# Design review: a nanobody against a Streptomyces nitroreductase family protein

The target was a nitroreductase/quinone reductase family protein from Streptomyces, and the sequence used may be one domain of it.

Target sequence: MLLTYTGRKSGRRITIPVGYFDWEPGTVLASTFAHSTWIPNLRTGPTGRLRIRGRDYEAVPTVIEDHTAITELLGVFADRKSPREAKMVGLPGDRKPTPEELHEAGAPRRFVLFQLQT

Starting nanobody: EVQLVESGGGVVQPGGSLRLSCVASRIISGIKAMAWYRQTPGNQRDWLATILSSGSIIYADSVKGRFTVSRDNAKNTVYLQMNSLRPEDTALYYCRDSTRGYWGQGTLVTVSS

This is the structural model for those sequences.
């Protein structure tokens, strides 16, 4: 998906490609690393704009930094399964991950839950 | 399959509180994620919060600080405690099994003077 957000220092609109997963109805989860430079702009900026499968959305972000929540979200995601999507977040694609594998994959990561506006 | 039954809705004054309950037909410890939503007429359902199997909770910013989710595994129940209610909180409130995709029937909350 493409994420457009406002830079917190420059005030400019910035568009980047971000890996994402469908989650709850009306939401998407973006997965990134803890040191990603765009996460701080979501905490203080206005709503983001997402382009997903050729459609544009206004989206309200919720940044998820709690490691227990991240680990469990990875576990729920692995149960819904795409082997390709599991490998994108550092999980085995061909079997159920262990609790230790979920913890290790989640440790460097952050999620942003985007609530899509219609 | 899971059946979910919401209860605890009603009419309340602005500034009041309500606690909603969602009773599941299956042991909720086997449900990895449960969520609360609300819906006003003519709009889609809005996500409010998700509770994970550890008890970790993710809140939408619009309700953070006013709404609290909790769980009682012994009763197969998830709760939504709503405080400082406002007229704009008037909606049909749903719980959802986010793992399997099941919805409850909803419980109506009306905040009006």
């Amino acid at each position: 998906m493409l994420l457009t957000y406002t830079g917190r220092k420059s005030g400019r609109r910035i568009t980047i490609p971000v890996g994402y997963f469908d989650w709850e109805p009306g939401t998407v989860l973006a997965s990134t690393f803890a040191h990603s430079t765009w996460i701080p702009n979501l905490r203080t900026g206005p709503t983001g704009r997402l382009r997903i499968r050729g459609r544009d959305y206004e989206a309200v972000p919720t940044v998820i930094e709690d490691h227990t929540a991240i680990t469990e979200l990875l576990g729920v995601f692995a149960d819904r399964k795409s082997p390709r999507e599991a490998k994108m977040v550092g999980l085995p694609g061909d079997r159920k991950p262990t609790p230790e594998e979920l913890h290790e994959a989640g440790a460097p990561r952050r999620f942003v839950l985007f609530q899509l506006q219609t | 399959e899971v059946q979910l039954v919401e209860s605890g809705g009603g009419v309340v004054q602005p500034g009041g509180s309500l606690r909603l309950s969602c009773v599941a037909s299956r042991i909720i410890s086997g449900i990895k994620a449960m969520a609360w939503y609300r819906q006003t007429p003519g709009n889609q359902r809005d996500w409010l919060a998700t509770i994970l199997s550890s008890g970790s909770i993710i809140y939408a910013d619009s309700v953070k600080g006013r709404f609290t989710v909790s769980r009682d595994n012994a009763k197969n129940t998830v709760y939504l405690q709503m405080n400082s209610l406002r007229p704009e909180d008037t909606a049909l409130y749903y719980c959802r099994d986010s793992t399997r995709g099941y919805w409850g029937q909803g419980t109506l909350v009306t905040v009006s003077s």

The site on the target combined a helical face from T68 to R80 with a strand and loop surface that included E24, P25, I64, L113 and Q115. Residues are numbered sequentially along each chain, without an antibody numbering scheme. Nothing was measured in the laboratory, and all structures and effects on binding were computed.

In the starting model, the binder's CDR2 lay against the target helix, and its K32 formed a salt bridge with target D79. Binder R96 and S98, in CDR3, met target E24. From the binder's framework, Y37 and W103 touched target P25, while W47 rested on the strands. Each variant was made from the best design so far and compared with it.

## CDR2 and CDR3 across the site

The variant T50→R/S98→E ranked far lower than the starting design and could not be placed reliably on the target. Binder T50, in CDR2, had grazed target E24, and S98 had hydrogen-bonded to target E24 and R80. A glutamate beside E24 may have been repelled, and arginine may have been too long for position 50, but neither edit was tested alone.

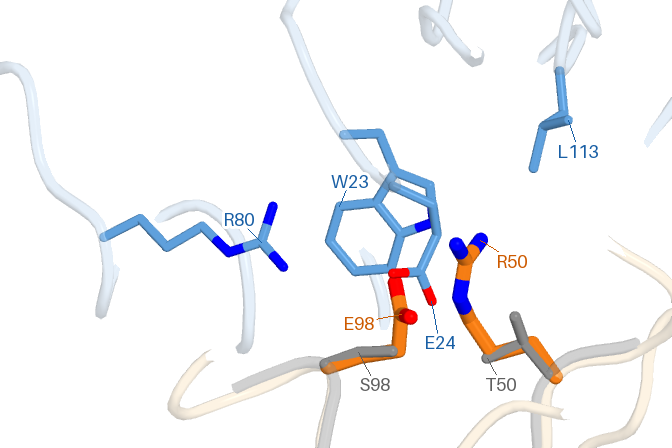
T50→R/S98→E overlaid on the earlier pose, with old side chains in gray, new ones in orange, and target W23, E24, R80 and L113 in blue. Only one of the repeated predictions is pictured each time, with dashes for its possible hydrogen bonds; the description keeps to bonds found in a majority of the models.

L52→K, in CDR2, was predicted to be very harmful. The leucine had rested against A69, E72 and L73 of the target helix, and with lysine no dependable complex emerged. Despite the nearby acid, this largely nonpolar patch probably could not compensate for taking a charged group out of water.

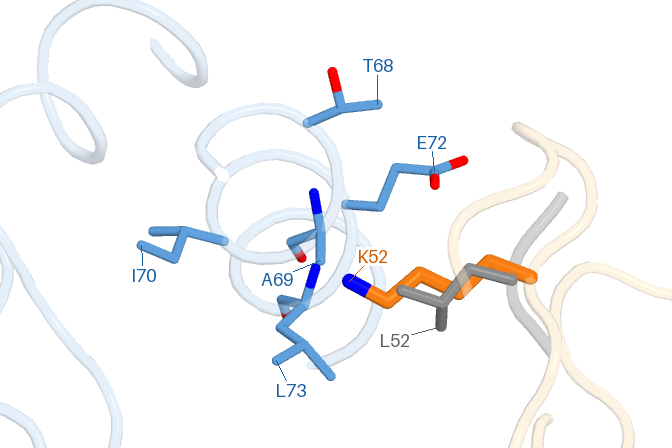
L52→K overlaid on the earlier pose, beside target A69, E72 and L73.

S56→A came out ahead in the prediction and was carried forward. The CDR2 serine had touched target A69, whereas alanine touched both T68 and A69. A methyl group plausibly suited these small helix side chains better than a hydroxyl did. Binder K32 also ceased to sit near the like charge of target K96.

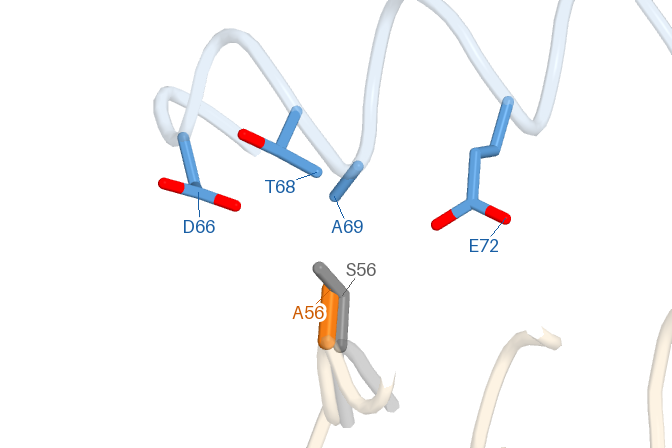
S56→A with target D66, T68, A69 and E72.

S53→V/T99→L outperformed the best design so far in silico, and both edits were kept. Binder V53 retained the backbone hydrogen bond to target E72 and gave up the serine's side-chain bond. Position 99, in CDR3, had no persistent contact before or after, while binder L52 exchanged target L73 for W23. These contacts did not explain the gain or show which edit produced it.

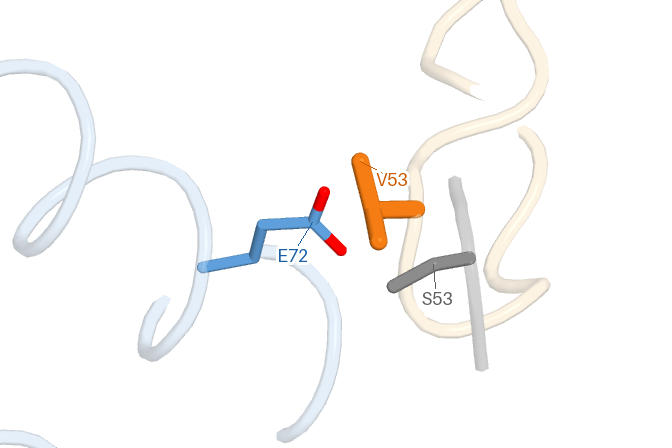
S53→V next to target E72.

With S54→V/Y59→F, the design fell far behind in the prediction. Binder V54 kept its backbone bond to target E72 but set a branched, nonpolar group against it in place of a hydrogen-bonding hydroxyl. Position 59 only brushed target T62 with either ring, and binder T50 and L52 lost target W23. Crowding at position 54 was a possible cause, although the edits were not separated.

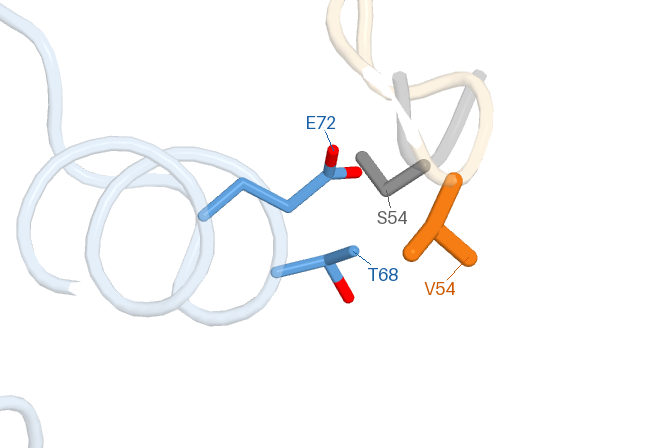
S54→V with target T68 and E72.

S54→N/S98→R ranked far lower, with no trustworthy placement of the binder. The serines had hydrogen-bonded to target E72 and E24, respectively. Arginine might seem a natural partner for E24, but both replacements needed more room, and either could have disturbed a closely spaced polar contact.

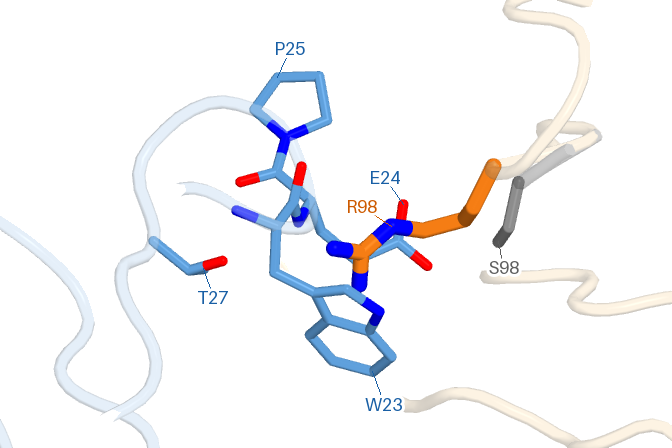
S98→R superimposed on the earlier pose, near target W23, E24, P25 and T27.

The single edit V53→Y underperformed in silico. Tyrosine kept the backbone bond to target E72, reached target G75 and V76, and hydrogen-bonded to target D79. Elsewhere, binder T50 and L52 lost target W23, and binder Q44 lost target T118. The ring may have won its extra helix contacts by shifting the rest of the binder into a poorer fit.

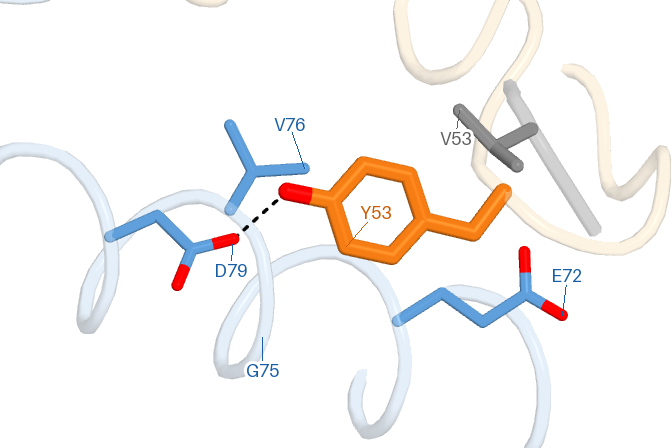
V53→Y with target E72, G75, V76 and D79.

## CDR3 at target E24 and P25

S98→N was predicted to be harmless, ranking about level, and was not kept. Asparagine preserved the hydrogen bond to target E24 and also lay against that residue, while binder W47 lost some contact with target Q115. A modest, neutral hydrogen-bond donor apparently served as well as serine.

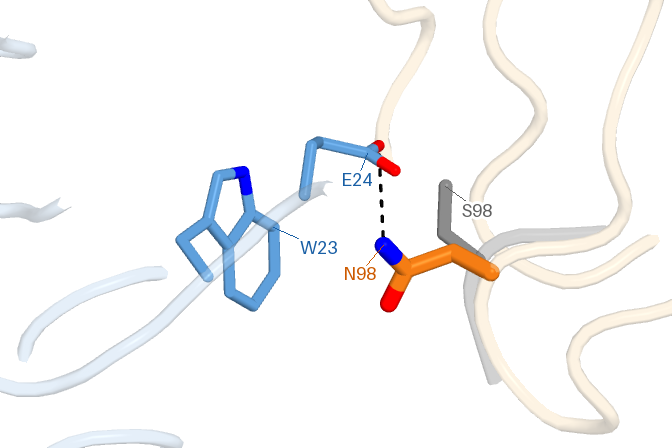
S98→N beside target W23 and E24.

A35→V/R96→M came out far behind in the prediction. Binder position 35, in CDR1, remained at the fringe of target E24. Methionine still lay against target P25 but could not replace the arginine's salt bridge to E24, and binder W47 lost contacts along the strands. The missing charge pair was the likeliest cause, though a cost from valine could not be excluded.

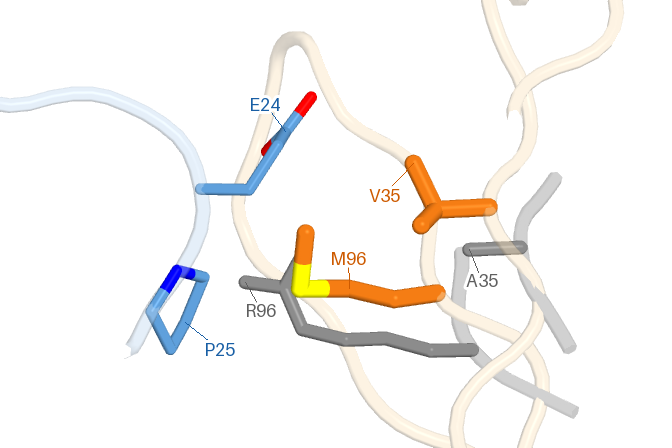
A35→V/R96→M with target E24 and P25.

## CDR2 along the helix and neighbouring strands

L52→Y/Y59→N underperformed by a wide margin in silico. Binder L52 had sat among target W23, A69 and E72, while Y59 had only skimmed target T62. The variant yielded no reliable complex, so the earlier contacts could only suggest position 52 as the more sensitive one.

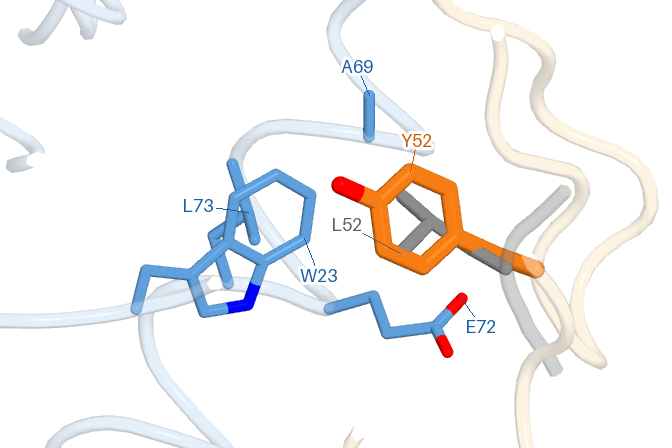
L52→Y from the paired variant, overlaid on the earlier pose with target W23, A69, E72 and L73.

On its own, L52→Y also ranked far lower. The binder again had no settled position, so replacing the leucine at target W23, A69 and E72 with tyrosine was enough without the edit at 59. Its hydroxyl may have lacked a partner in this patch, or the surrounding loop may have left the ring too little room.

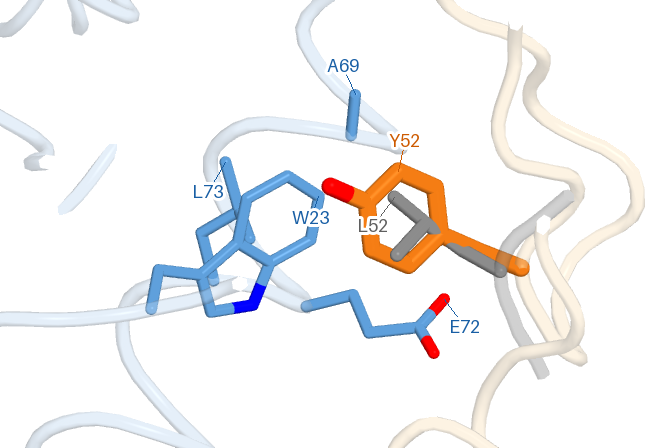
L52→Y alone, overlaid on the earlier pose with target W23, A69, E72 and L73.

The pair L52→F/I58→W was predicted to be very harmful. Binder L52 and I58 had both touched target W23, with I58 also against target I64, and no credible arrangement replaced those contacts. Enlarging both side chains at once may have overfilled their shared space, which said little about either edit separately.

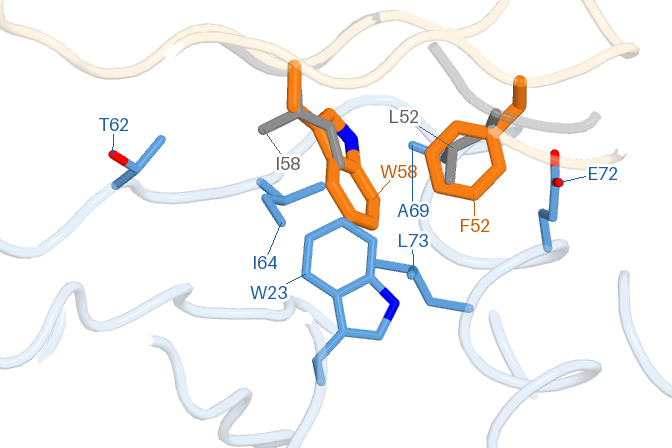
L52→F/I58→W on the earlier pose, among target W23, I64, A69, E72 and L73.

L52→H/I58→R ranked far below the best design so far and gave no dependable structure. The edits put a polar ring and a charge where aliphatic side chains had covered target W23, I64 and A69. As with lysine at 52, the result suggested that this surface preferred nonpolar partners.

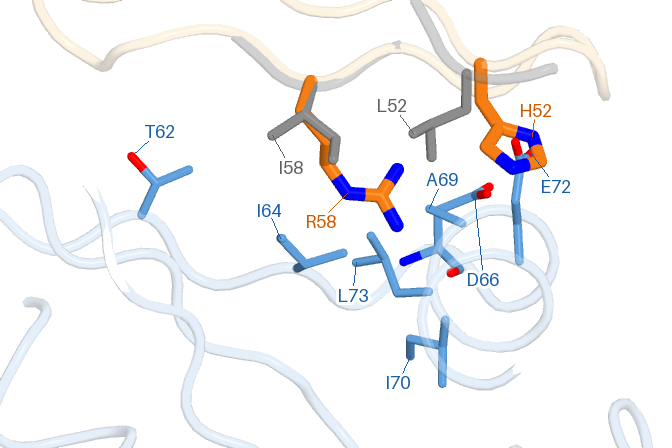
L52→H/I58→R on the earlier pose, near target I64, D66, A69, E72 and L73.

S54→R/A56→S came out behind in the prediction. Binder R54 lay against target E72 and kept its backbone bond but formed no salt bridge. The restored S56 hydrogen-bonded to target E72 and lost target T68, while binder V53 lost its own bond to E72. Undoing the helpful alanine probably contributed, and bulk at 54 may have added to the cost.

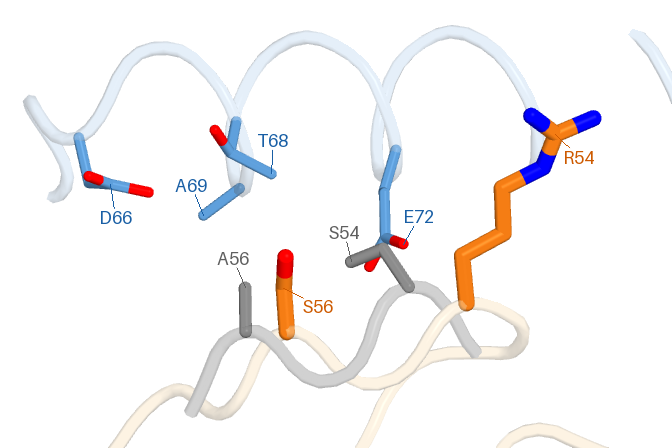
S54→R/A56→S with target D66, T68, A69 and E72.

L52→F/S54→G ranked higher and became the best design so far. Phenylalanine left target W23 and A69 and lay along the helix on E72, L73 and V76. Glycine kept the backbone bond to target E72 without the serine's hydroxyl, and binder K32 regained its salt bridge to target D79, although some framework contacts were lost. Glycine may have given the loop the room or flexibility to seat the ring on this nonpolar patch, but neither edit was isolated.

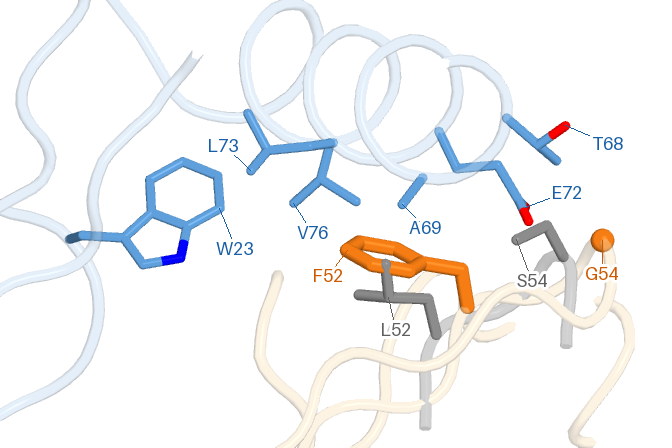
L52→F/S54→G with target W23, A69, E72, L73 and V76.

F52→R/V53→M underperformed severely in silico, leaving the binder without a reliable placement. Binder F52 had covered target E72, L73 and V76, whereas V53 had by then only grazed E72. A charge at 52 was the more likely problem, given the earlier result with lysine.

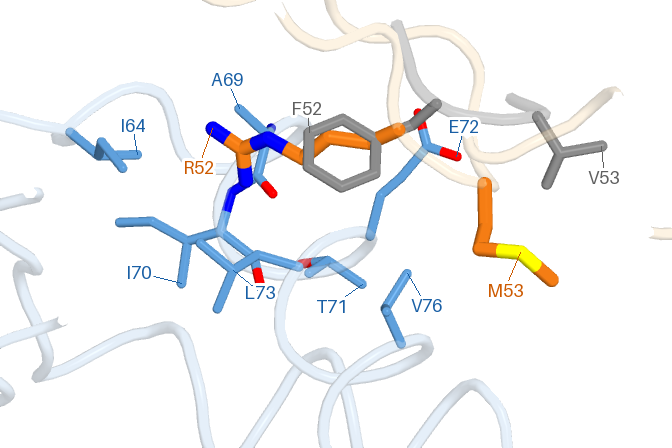
F52→R/V53→M superimposed on the earlier pose, near target A69, E72, L73 and V76.

F52→V/S98→T was predicted to be strongly harmful, and its complex was too uncertain to interpret. Valine was nonpolar but perhaps too short to span target L73 and V76 as the ring had. Threonine kept a hydroxyl at 98, yet its added methyl could have disturbed the bond to target E24. Either edit might have been responsible.

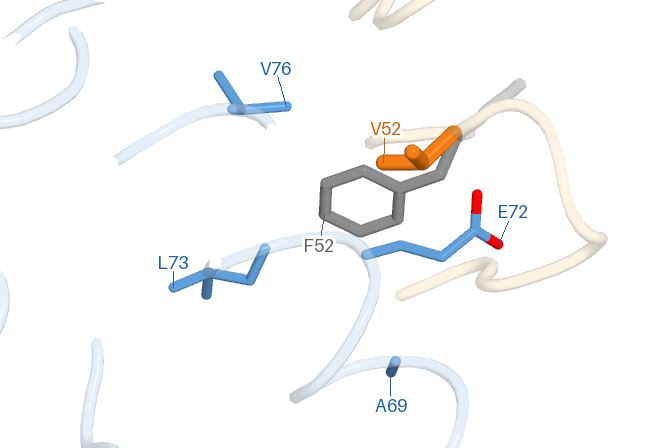
F52→V on the earlier pose, with target A69, E72, L73 and V76.

## Loop positions around the rim

I57→T, in CDR2, ranked about the same as the best design so far and was not carried forward. Isoleucine had made no lasting contact, and threonine only brushed target A69. This side chain seemed to contribute little to the interface.

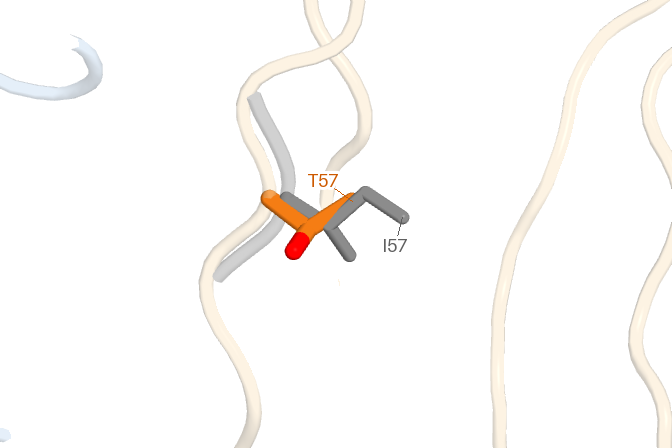
I57→T, with no target residue near enough to be drawn.

I28→L/R100→Y came out neither ahead nor behind in the prediction, and neither edit was retained. Binder positions 28, in CDR1, and 100, in CDR3, had no sustained contact with the target before or after. Binder S98 gained a backbone hydrogen bond to target R80 without evident benefit.

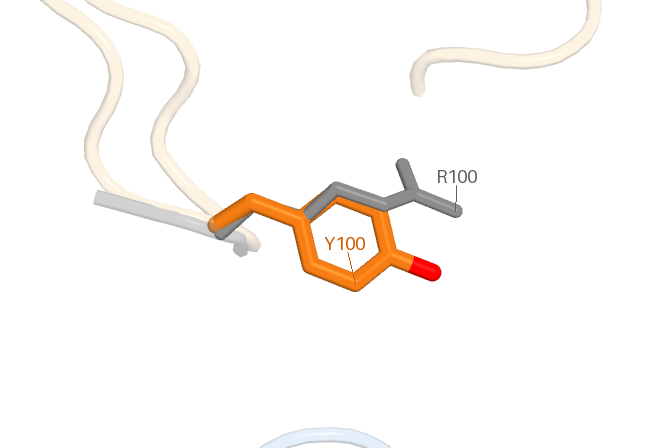
R100→Y, with no target residue close enough to appear.

## The interface as a whole

The best design overall carried L52→F/S53→V/S54→G/S56→A/T99→L. It ranked far higher than the starting nanobody, and its interface was predicted with confidence.

Final sequence: EVQLVESGGGVVQPGGSLRLSCVASRIISGIKAMAWYRQTPGNQRDWLATIFVGGAIIYADSVKGRFTVSRDNAKNTVYLQMNSLRPEDTALYYCRDSLRGYWGQGTLVTVSS

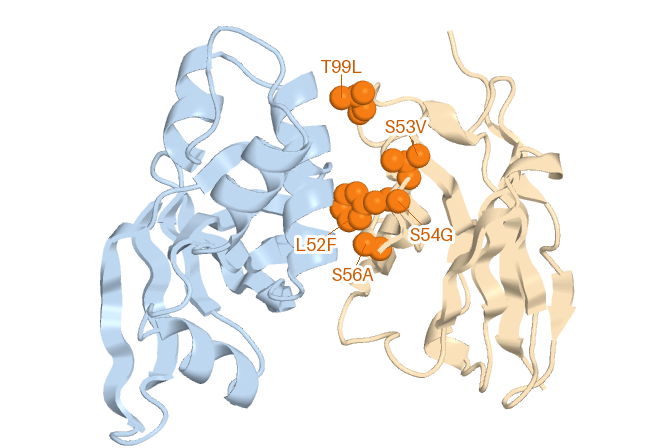
The whole final complex, with the target in pale blue, the binder in pale orange and the side chains that differ from the start as orange spheres.

On the target helix, the predictions favored a sizeable nonpolar side chain at binder position 52 with small residues nearby. F52 covered target L73 and V76, A56 fitted against target T68 and A69, and the backbones of binder G54, G55 and A56 hydrogen-bonded to target E72. Phenylalanine came out ahead only together with G54, so the two are best treated as a pair. The same held for V53 and L99, the latter lying against target D79 and R80 in the final model. Binder K32 supplied a salt bridge to D79.

At target E24 and P25, the predictions favored keeping the positive charge of binder R96 and a small, neutral hydrogen-bond donor, serine or asparagine, at 98. Binder I58 gave target I64 an aliphatic partner. In the framework, Y37 and W103 met target P25, and W47 covered target T62, L113 and Q115, but these aromatics were never edited and their importance remained untested.

The predictions argued directly against lysine or tyrosine at binder position 52 and tyrosine at 53. Paired edits also cautioned against other polar residues or valine at 52, anything larger than serine at 54, bulk or charge at 58, charge at 98, and removal of R96. Binder positions 28, 57 and 100 tolerated the edits tried. Added contacts did not by themselves improve predicted binding, which appeared to depend more on a compact CDR2 fitting the helix while CDR3 stayed paired with target E24.